Sequence changes at the interface between a 67-residue minibinder and a YciI family protein

The binder covers one face of a bacterial YciI family protein: a stretch of helix, the loop leading into it, and part of a nearby strand with the loop before it. This surface is largely nonpolar, with a few polar side chains and a lysine among the hydrophobic ones. Both the structures and the binding changes described here came from a structure prediction model's view of the interface; nothing was measured in the laboratory.

Target sequence: MQFMLLIHGDERISNAATPPDATVMSPAYTAYNAALVKSGAMIAGSRLRPTSDATSVRIRNGRTEVLNGPYAETKEQFGGYYLIEAPDLDAAMDWATKCPATQTGTIEVRPVVAN
Starting binder sequence: KKKLKEVTDNDFSVEYIFTPDSVTIRFANGTEDTFDPKDFRIFVAANYPDRSIRRKFLRALKEALKR

This is the structural model for those sequences.
């Protein structure tokens, strides 16, 4: 089964710990990424750029509307993700609890629609 | 064997050891993980946001596979 690990956090805390222009993930993330790949669970993963770089689009009454910034203005913002292969939700939750992001933010675990 | 060493802004370093069939990551605490080339490509994509650094690692991998 495939699961998304959606990383939400306070951007001020995340940017202080690892600047948006950093060329490498932190040592904790490096070890986590290595463990995910070694286990065969990692399909993909990436950090997102800051919400100030976000653009949202929608169509209303046949017109395209474009909004700068994040779609939702919340204290914790979507800042990164992993796409993983795991046998069940319990296994996906185990990976989520090991992620460094749980110390400063929240990981939303969401099953991907079966193919 | 080819080695690449990275020093981060927070004084951590990770060493990469390339052979024709594997890449070993040696962490600062002395632990090691060894990956085949496919798995190493996945790791690099996730761990290095900077494209030029990713290309450096993938080039080192390509050079090692030629042996």
């Amino acid at each position: 089964m495939q699961f998304m690990l959606l990383i939400h956090g306070d951007e001020r805390i995340s940017n202080a710990a690892t600047p948006p222009d950093a060329t490498v993930m932190s040592p904790a993330y490096t070890a986590y990424n290595a463990a995910l790949v070694k286990s065969g669970a990692m399909i993909a993963g990436s950090r997102l750029r800051p919400t100030s770089d976000a653009t949202s689009v929608r169509i209303r009454n046949g017109r395209t509307e474009v909004l700068n910034g994040p779609y939702a203005e919340t204290k914790e913002q979507f800042g990164g993700y992993y796409l993983i292969e795991a046998p069940d939700l319990d296994a996906a939750m185990d990976w989520a609890t090991k992620c460094p992001a749980t110390q400063t933010g929240t990981i939303e675990v969401r099953p991907v629609v079966a193919n | 064997k080819k080695k690449l060493k990275e020093v981060t802004d927070n004084d951590f370093s990770v060493e990469y050891i390339f052979t024709p069939d594997s890449v070993t990551i040696r962490f600062a605490n002395g632990t090691e993980d060894t990956f085949d080339p496919k798995d190493f490509r996945i790791f690099v994509a996730a761990n290095y946001p900077d494209r030029s650094i990713r290309r450096k690692f993938l080039r080192a991998l390509k050079e090692a596979l030629k042996r």

In the starting model, the fourth strand of the binder (around F35) and its first helix (D39 to N47) ran along the target helix from T30 to K38. The loop after the binder helix (Y48 to D50) and I53 met target residues T23 to M25. Each variant below was built on the best design so far and replaced it only if ranked higher.

Variant 1 combined N to K at position 10, F to Y at position 35, Y to K at position 48 and I to V at position 53. F35 had lain against target A34, V37 and K38, Y48 against V24 and I53 against T23; N10 had no steady contact. Predicted affinity was much lower, and the starting design was kept. The model gave no dependable placement for the variant, so its contacts could not be read. A polar hydroxyl at 35 and a charge at 48 may both have suited this nonpolar surface poorly, but the changes were not separated.

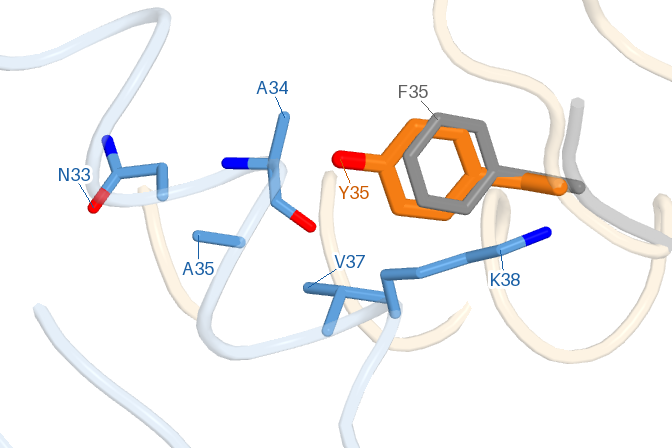
Close-up of F to Y at binder position 35, laid onto the earlier pose, with the old side chain gray, the new one orange and target residues, including A34, V37 and K38, blue. The close-ups each come from a single predicted structure, whose polar contacts are dashed; the description keeps to bonds found in a majority of the models.

Variant 2 made a single change, F to L at position 43 in the binder's first helix. F43 had rested on target T30, N33 and A34. The change was predicted to destabilize the complex strongly and was not adopted. No reliable new contacts were available, but leucine is smaller and lacks the aromatic ring, which probably left this part of the helix less well covered.

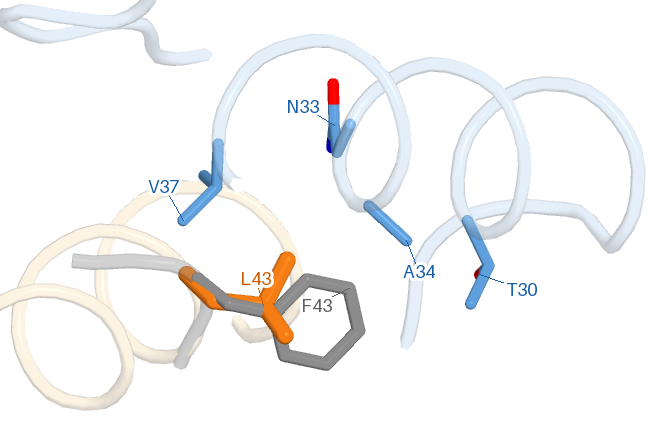
Close-up of F to L at binder position 43, near target T30, N33, A34 and V37.

Variant 3 joined F to V at position 12, A to Y at position 45, N to D at position 47 and P to N at position 49. F12 had touched target P27, A45 had only grazed G45, and P49 had met V24 and M25. N47 had touched M25 and T30, hydrogen-bonded to T30 and N33, and paired backbone to backbone with M25. The combination was expected to reduce affinity greatly, so the starting design remained the best. Its pose was too uncertain to interpret; added bulk at 45 and a negative charge at 47 are possible causes.

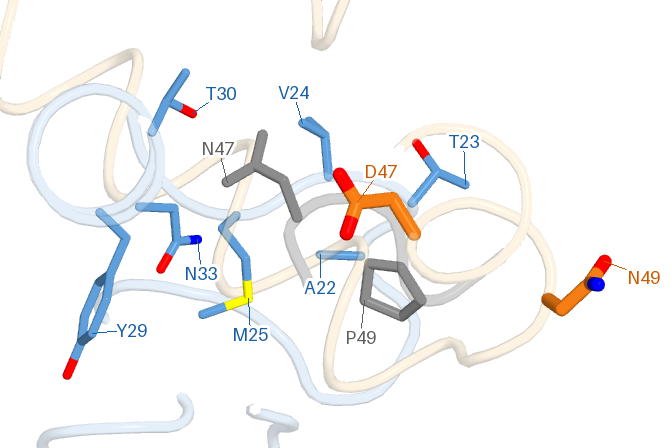
Close-up of N to D at binder position 47 and P to N at position 49, laid onto the earlier pose, near target T23, V24, M25, T30 and N33.

Variant 4 paired F to Y at position 12, which had touched target P27, with A to Q at position 46, which had touched M42 and G45. Predicted affinity was lower, and the pair was dropped. Y12 spread over V24 to P27, and the Q46 side chain hydrogen-bonded to the backbone of G45. Elsewhere, however, I42 lost M42 and N47 lost its backbone pairing with M25. Those losses may have outweighed the local gains.

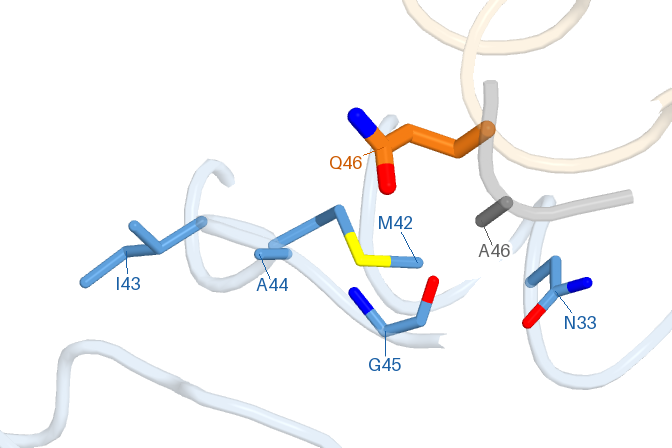
Close-up of A to Q at binder position 46, near target M42, A44 and G45.

Variant 5 changed D to W at position 39, where aspartate had touched target V37, and N to Y at position 47, the residue bonded to T30 and N33. The complex was predicted to be destabilized, and the best design so far was unchanged. The new contacts could not be trusted. Both replacements were bulky aromatics, and Y47 could not offer the asparagine's amide, but neither change was tested alone.

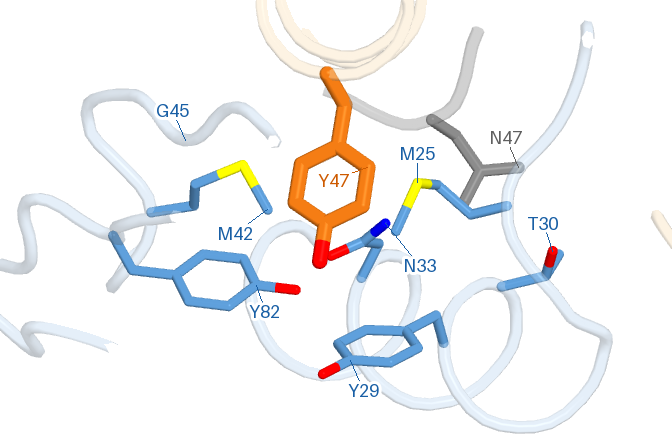
Close-up of N to Y at binder position 47, laid onto the earlier pose, near target M25, T30, N33 and M42.

Variant 6 made neighboring changes in the binder's second strand: D to E at position 11, which had no steady contact, and F to L at position 12, which had touched target P27. Together they were expected to enhance affinity, and both were carried forward. E11 now reached V24, while L12 touched V24, P27 and T30. A longer acidic side chain and a flexible nonpolar one may have followed this surface more closely, though their shares are unknown.

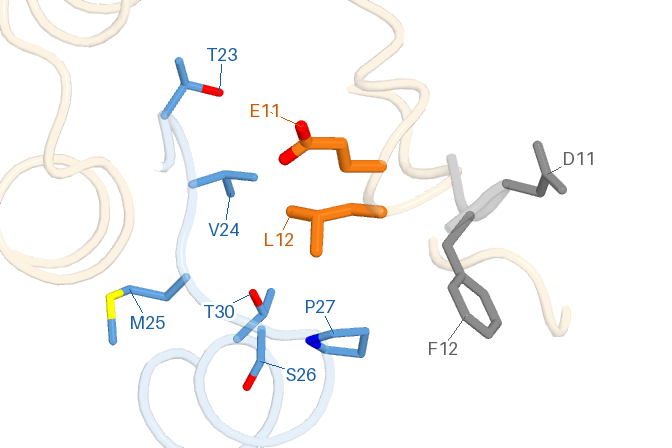
Close-up of F to L at binder position 12 and D to E at position 11, with the old binder laid onto the new pose, near target V24, P27 and T30.

Variant 7 changed only D to Q at position 39, which had rested on target V37. Predicted affinity was higher, and Q39 joined the best design so far. Its side chain still touched V37 and now hydrogen-bonded to that residue's backbone; F43 also gained V37, and P49 gained T23. The likely benefit was a longer, uncharged amide able to reach the target backbone.

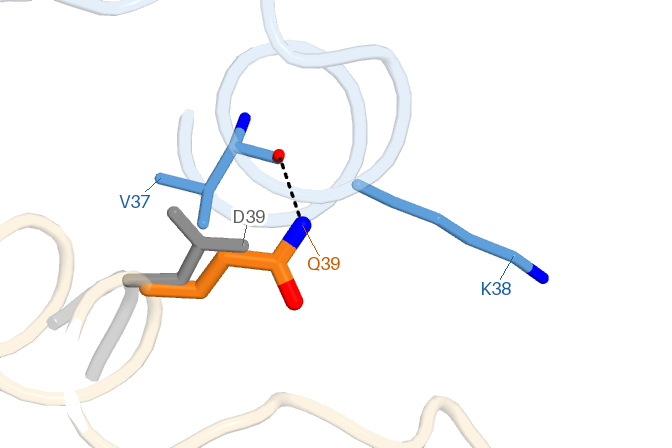
Close-up of D to Q at binder position 39, near target V37 and K38.

Variant 8 combined A to V at position 45, which had grazed target G45, with P to F at position 49, which had touched T23, V24 and M25. It was predicted to destabilize the complex and was set aside. F49 kept those neighbors, added R47 and paired with the backbone of T23. Yet F43 lost N33 and V37, and I53 lost T23. The added bulk may have disturbed the fit of the helix.

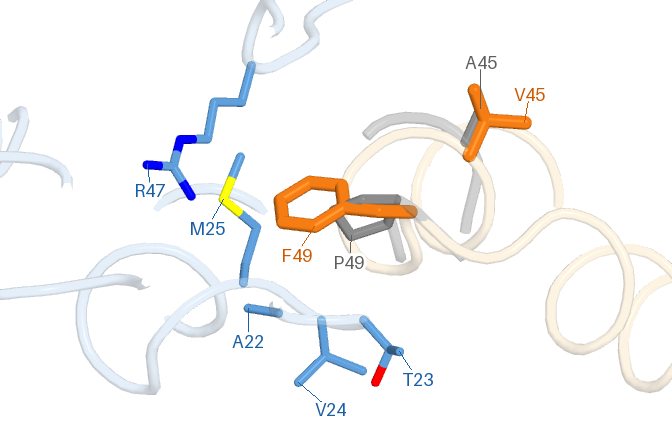
Close-up of P to F at binder position 49 and A to V at position 45, near target T23, V24, M25 and R47.

Variant 9 brought together E to D at position 11, I to V at position 42, Y to Q at position 48 and D to E at position 50. In the best design so far, E11 and Y48 touched target V24, I42 touched M42, and D50 touched T23. The set was expected to reduce affinity sharply and was rejected. D11 lost V24, Q48 merely brushed T23, and N47 lost its backbone pairing with M25, while V42 and E50 kept their neighbors. Shorter or more polar side chains probably covered V24 less well.

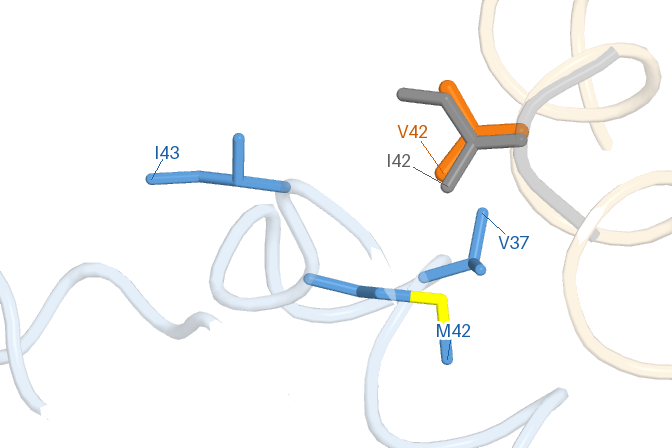
Close-up of I to V at binder position 42, near target V37, M42 and I43.

Variant 10 tested I to E at position 42 by itself, again where isoleucine met target M42. Predicted affinity fell steeply, and I42 was retained. The model did not settle on a clear arrangement, but a negative charge beside a nonpolar methionine is a plausible cause.

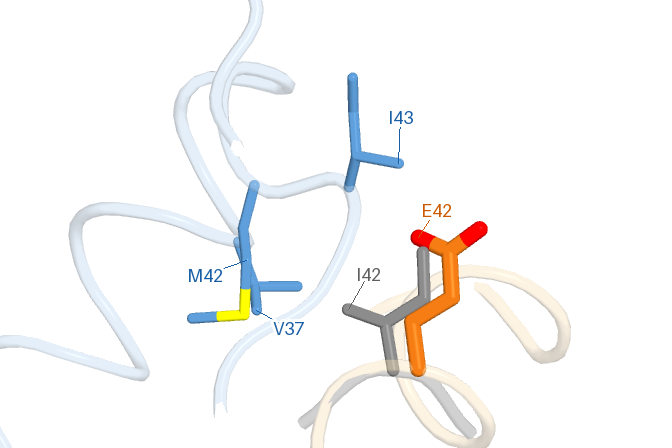
Close-up of I to E at binder position 42, laid onto the earlier pose, near target V37, M42 and I43.

Variant 11 combined Q to R at position 39, A to Q at position 46, Y to N at position 48 and P to E at position 49. The original residues had touched, in turn, target V37 (with a side-chain bond to its backbone), M42, V24, and the stretch T23 to M25. The complex was predicted to be strongly destabilized, leaving the best design as it was. With no trustworthy pose, the effects could not be divided, though new charge and polarity replaced several nonpolar contacts.

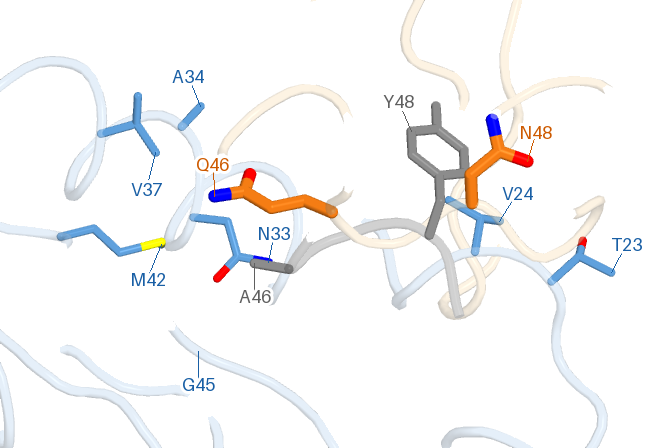
Close-up of A to Q at binder position 46 and Y to N at position 48, laid onto the earlier pose, near target V24, N33, M42 and G45.

Variant 12 carried F to Y at position 35, F to H at position 43, A to L at position 45 and N to V at position 47. F35 had covered target A34, V37 and K38; F43 had covered T30, N33, A34 and V37; A45 had grazed G45; and N47 had bonded to T30 and N33. A large drop in affinity was predicted, and none of the changes was kept. The contacts were unresolved. Valine cannot form the side-chain hydrogen bonds of asparagine, which may have contributed.

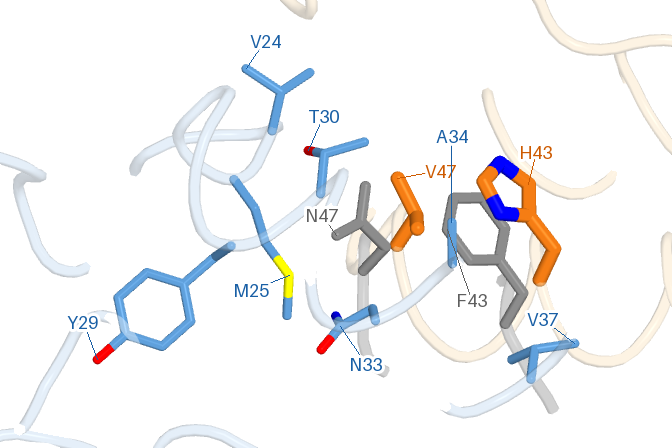
Close-up of N to V at binder position 47 and F to H at position 43, near target M25, T30, N33, A34 and V37.

Variant 13 joined F to L at position 35, Q to M at position 39, A to S at position 46 and N to K at position 47. These sites had met target A34, V37 and K38 (from 35), V37 (from 39), M42 (from 46), and M25, T30 and N33 (from 47). Predicted affinity was far lower, so the earlier design stood. No firm pose emerged; losing an aromatic ring at 35 and the amides at 39 and 47 could each have mattered.

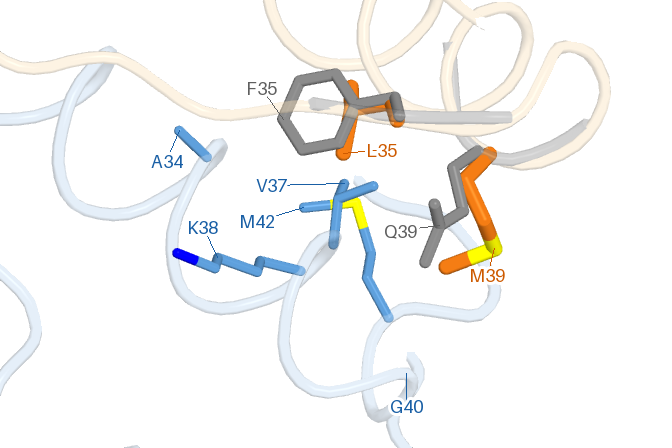
Close-up of F to L at binder position 35 and Q to M at position 39, laid onto the earlier pose, near target A34, V37, K38 and M42.

Variant 14 changed F to M at position 27, which had only skimmed target T30 and A34, and D to V at position 33, which had touched K38. Predicted affinity was essentially unchanged, and the variant was not adopted. M27 touched A31 and V33 stayed against K38, but Q39 lost its bond to the backbone of V37. These small exchanges may have balanced out.

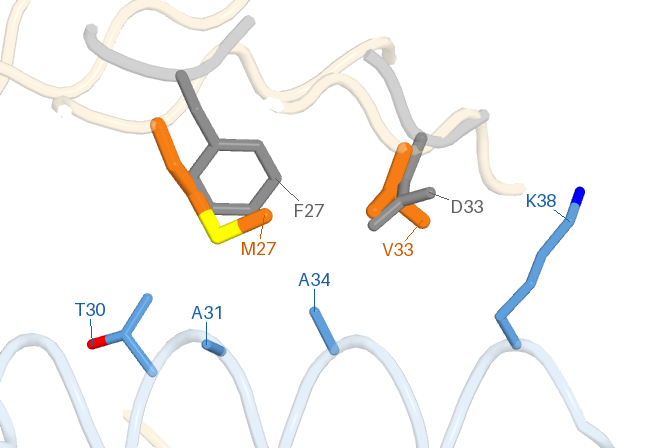
Close-up of F to M at binder position 27 and D to V at position 33, near target T30, A31, A34 and K38.

Variant 15 combined T to D at position 31, D to V at position 33, A to V at position 46 and N to Q at position 47. Position 31 had no steady contact, D33 touched target K38, A46 touched M42, and N47 bonded to T30 and N33. The complex was predicted to be stabilized, and all the changes were carried forward. V33 added A34, and V46 added A44 and G45. Q47 kept its side-chain bonds but lost the backbone pairing with M25. Extra nonpolar contact is the likeliest reason, though credit cannot be assigned to one change.

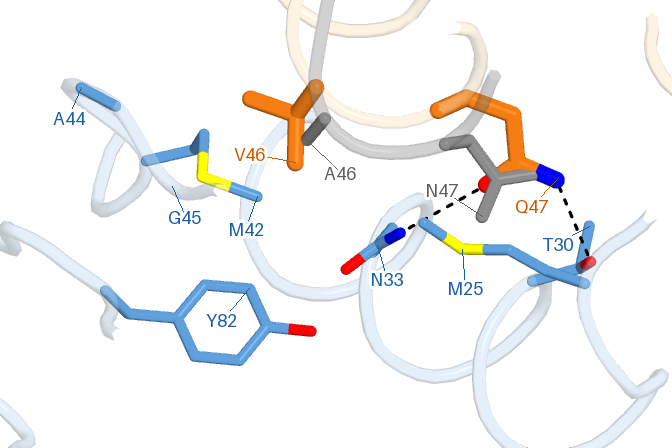
Close-up of N to Q at binder position 47 and A to V at position 46, near target M25, T30, N33, M42, A44 and G45.

Variant 16 put together E to I at position 6, V to N at position 14, T to V at position 34 and K to R at position 56. E6 had touched target V24, V14 had grazed T30, T34 had bonded to K38 through its own backbone, and K56 had touched nothing steadily. Predicted affinity was lower, and the variant was discarded. V34 kept the backbone bond, but I6 lost V24, F27 lost A31 and V33 lost A34. This thinner nonpolar contact may explain the result.

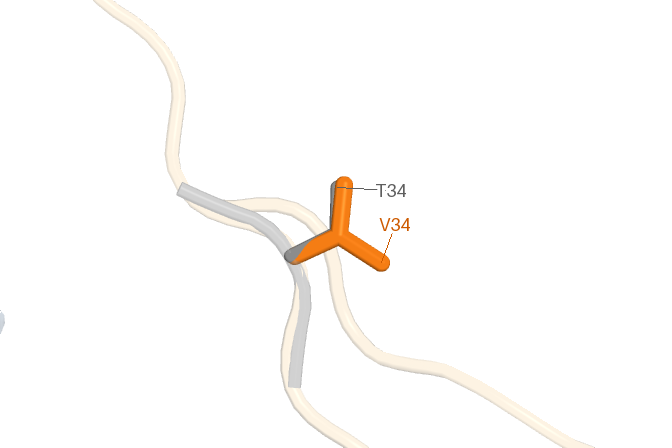
Close-up of T to V at binder position 34, where no target residue is close enough to be drawn.

Variant 17 combined V to A at position 14, T to N at position 34, F to L at position 35 and Q to N at position 39. They had, respectively, grazed target T30, bonded to K38 through the backbone, covered A34, V37 and K38, and touched V37. The set was expected to reduce affinity and was not kept. N34 preserved the backbone bond and N39 still met V37, but L35 lost A34, plausibly because leucine is smaller than phenylalanine.

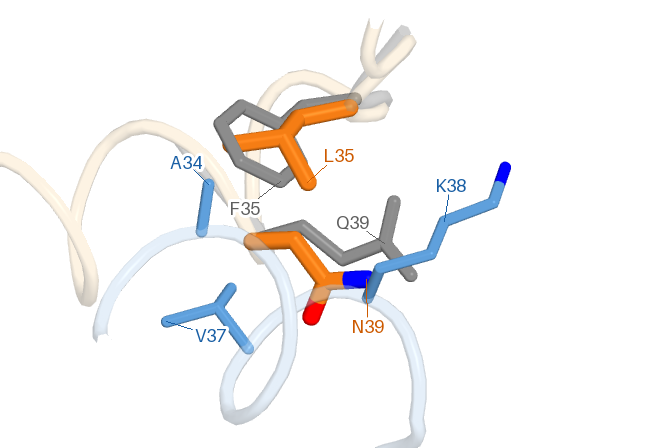
Close-up of F to L at binder position 35 and Q to N at position 39, near target A34, V37 and K38.

Variant 18 changed V to N at position 14, beside target T30, and D to T at position 36, which had no steady contact. It was predicted to destabilize the complex, and the best design so far was retained. N14 still grazed T30. E11 regained V24 and L12 regained P27, but E6 lost V24 and F27 lost both T30 and A31. The contacts do not settle which shift mattered most.

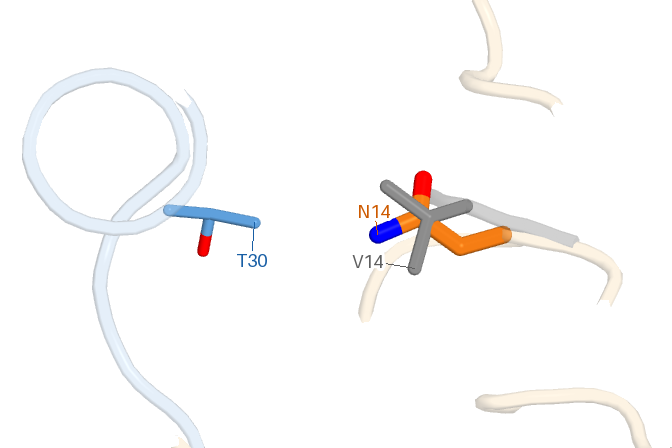
Close-up of V to N at binder position 14, near target T30.

Variant 19 paired F to Y at position 35, which had covered target A34, V37 and K38, with Q to M at position 47, which had touched M25 and T30 and bonded to T30 and N33. A large loss of affinity was predicted, and neither change was adopted. The Y35 side chain bonded to the backbone of A34 and still touched V37 and K38. M47 kept nonpolar contact but lost the hydrogen bonds, a probable part of the cost.

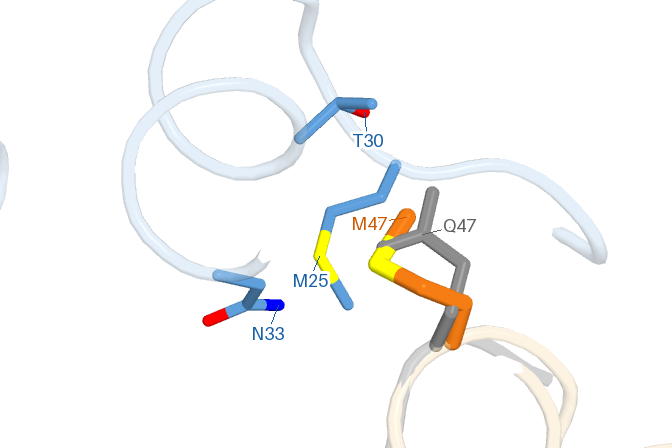
Close-up of Q to M at binder position 47, near target M25, T30 and N33.

Variant 15 was therefore the best design overall, with a predicted affinity much higher than that of the start. It carried E11, L12, D31, V33, Q39, V46 and Q47.

Final binder sequence: KKKLKEVTDNELSVEYIFTPDSVTIRFANGDEVTFDPKQFRIFVAVQYPDRSIRRKFLRALKEALKR

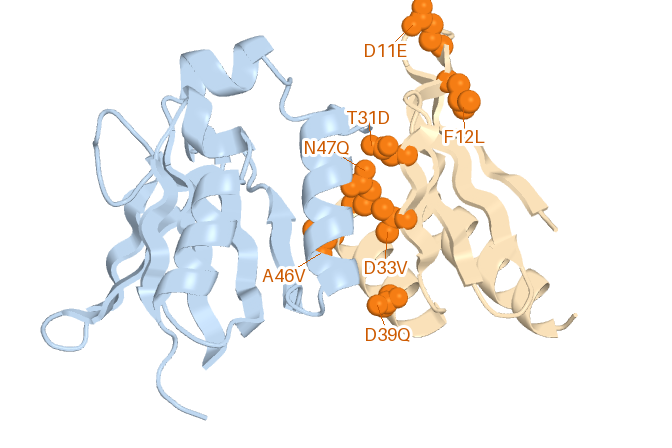
The whole final complex, with the target pale blue, the binder pale orange and the side chains that differ from the start shown as orange spheres.

For this target, the predictions favor a nonpolar core on the binder facing the helix from T30 to K38. Position 43 has the clearest support for phenylalanine, since leucine alone was strongly disfavored. Phenylalanine is also favored at 35, where every variant with tyrosine or leucine ranked lower, though always alongside other changes. At 42, isoleucine suits target M42; glutamate alone was strongly disfavored, and valine fared poorly in a group.

Polar side chains have their places too. Glutamine at 39 was favored over aspartate in a direct test, although its bond to the target backbone was absent from the final model. Position 47 appears to need an amide that can bond to T30 and N33: asparagine and glutamine both served, while aspartate, tyrosine, valine, lysine and methionine all appeared in lower-ranked combinations. Valine at 33 and 46 belonged to the best set, but its separate value is unproven, as is that of E11 and L12.

The predictions also advise against charge next to M42, and suggest caution with bulk at 45, polar replacements at 48, and changes at 14 or 49. Those last cautions rest on combined changes and remain tentative.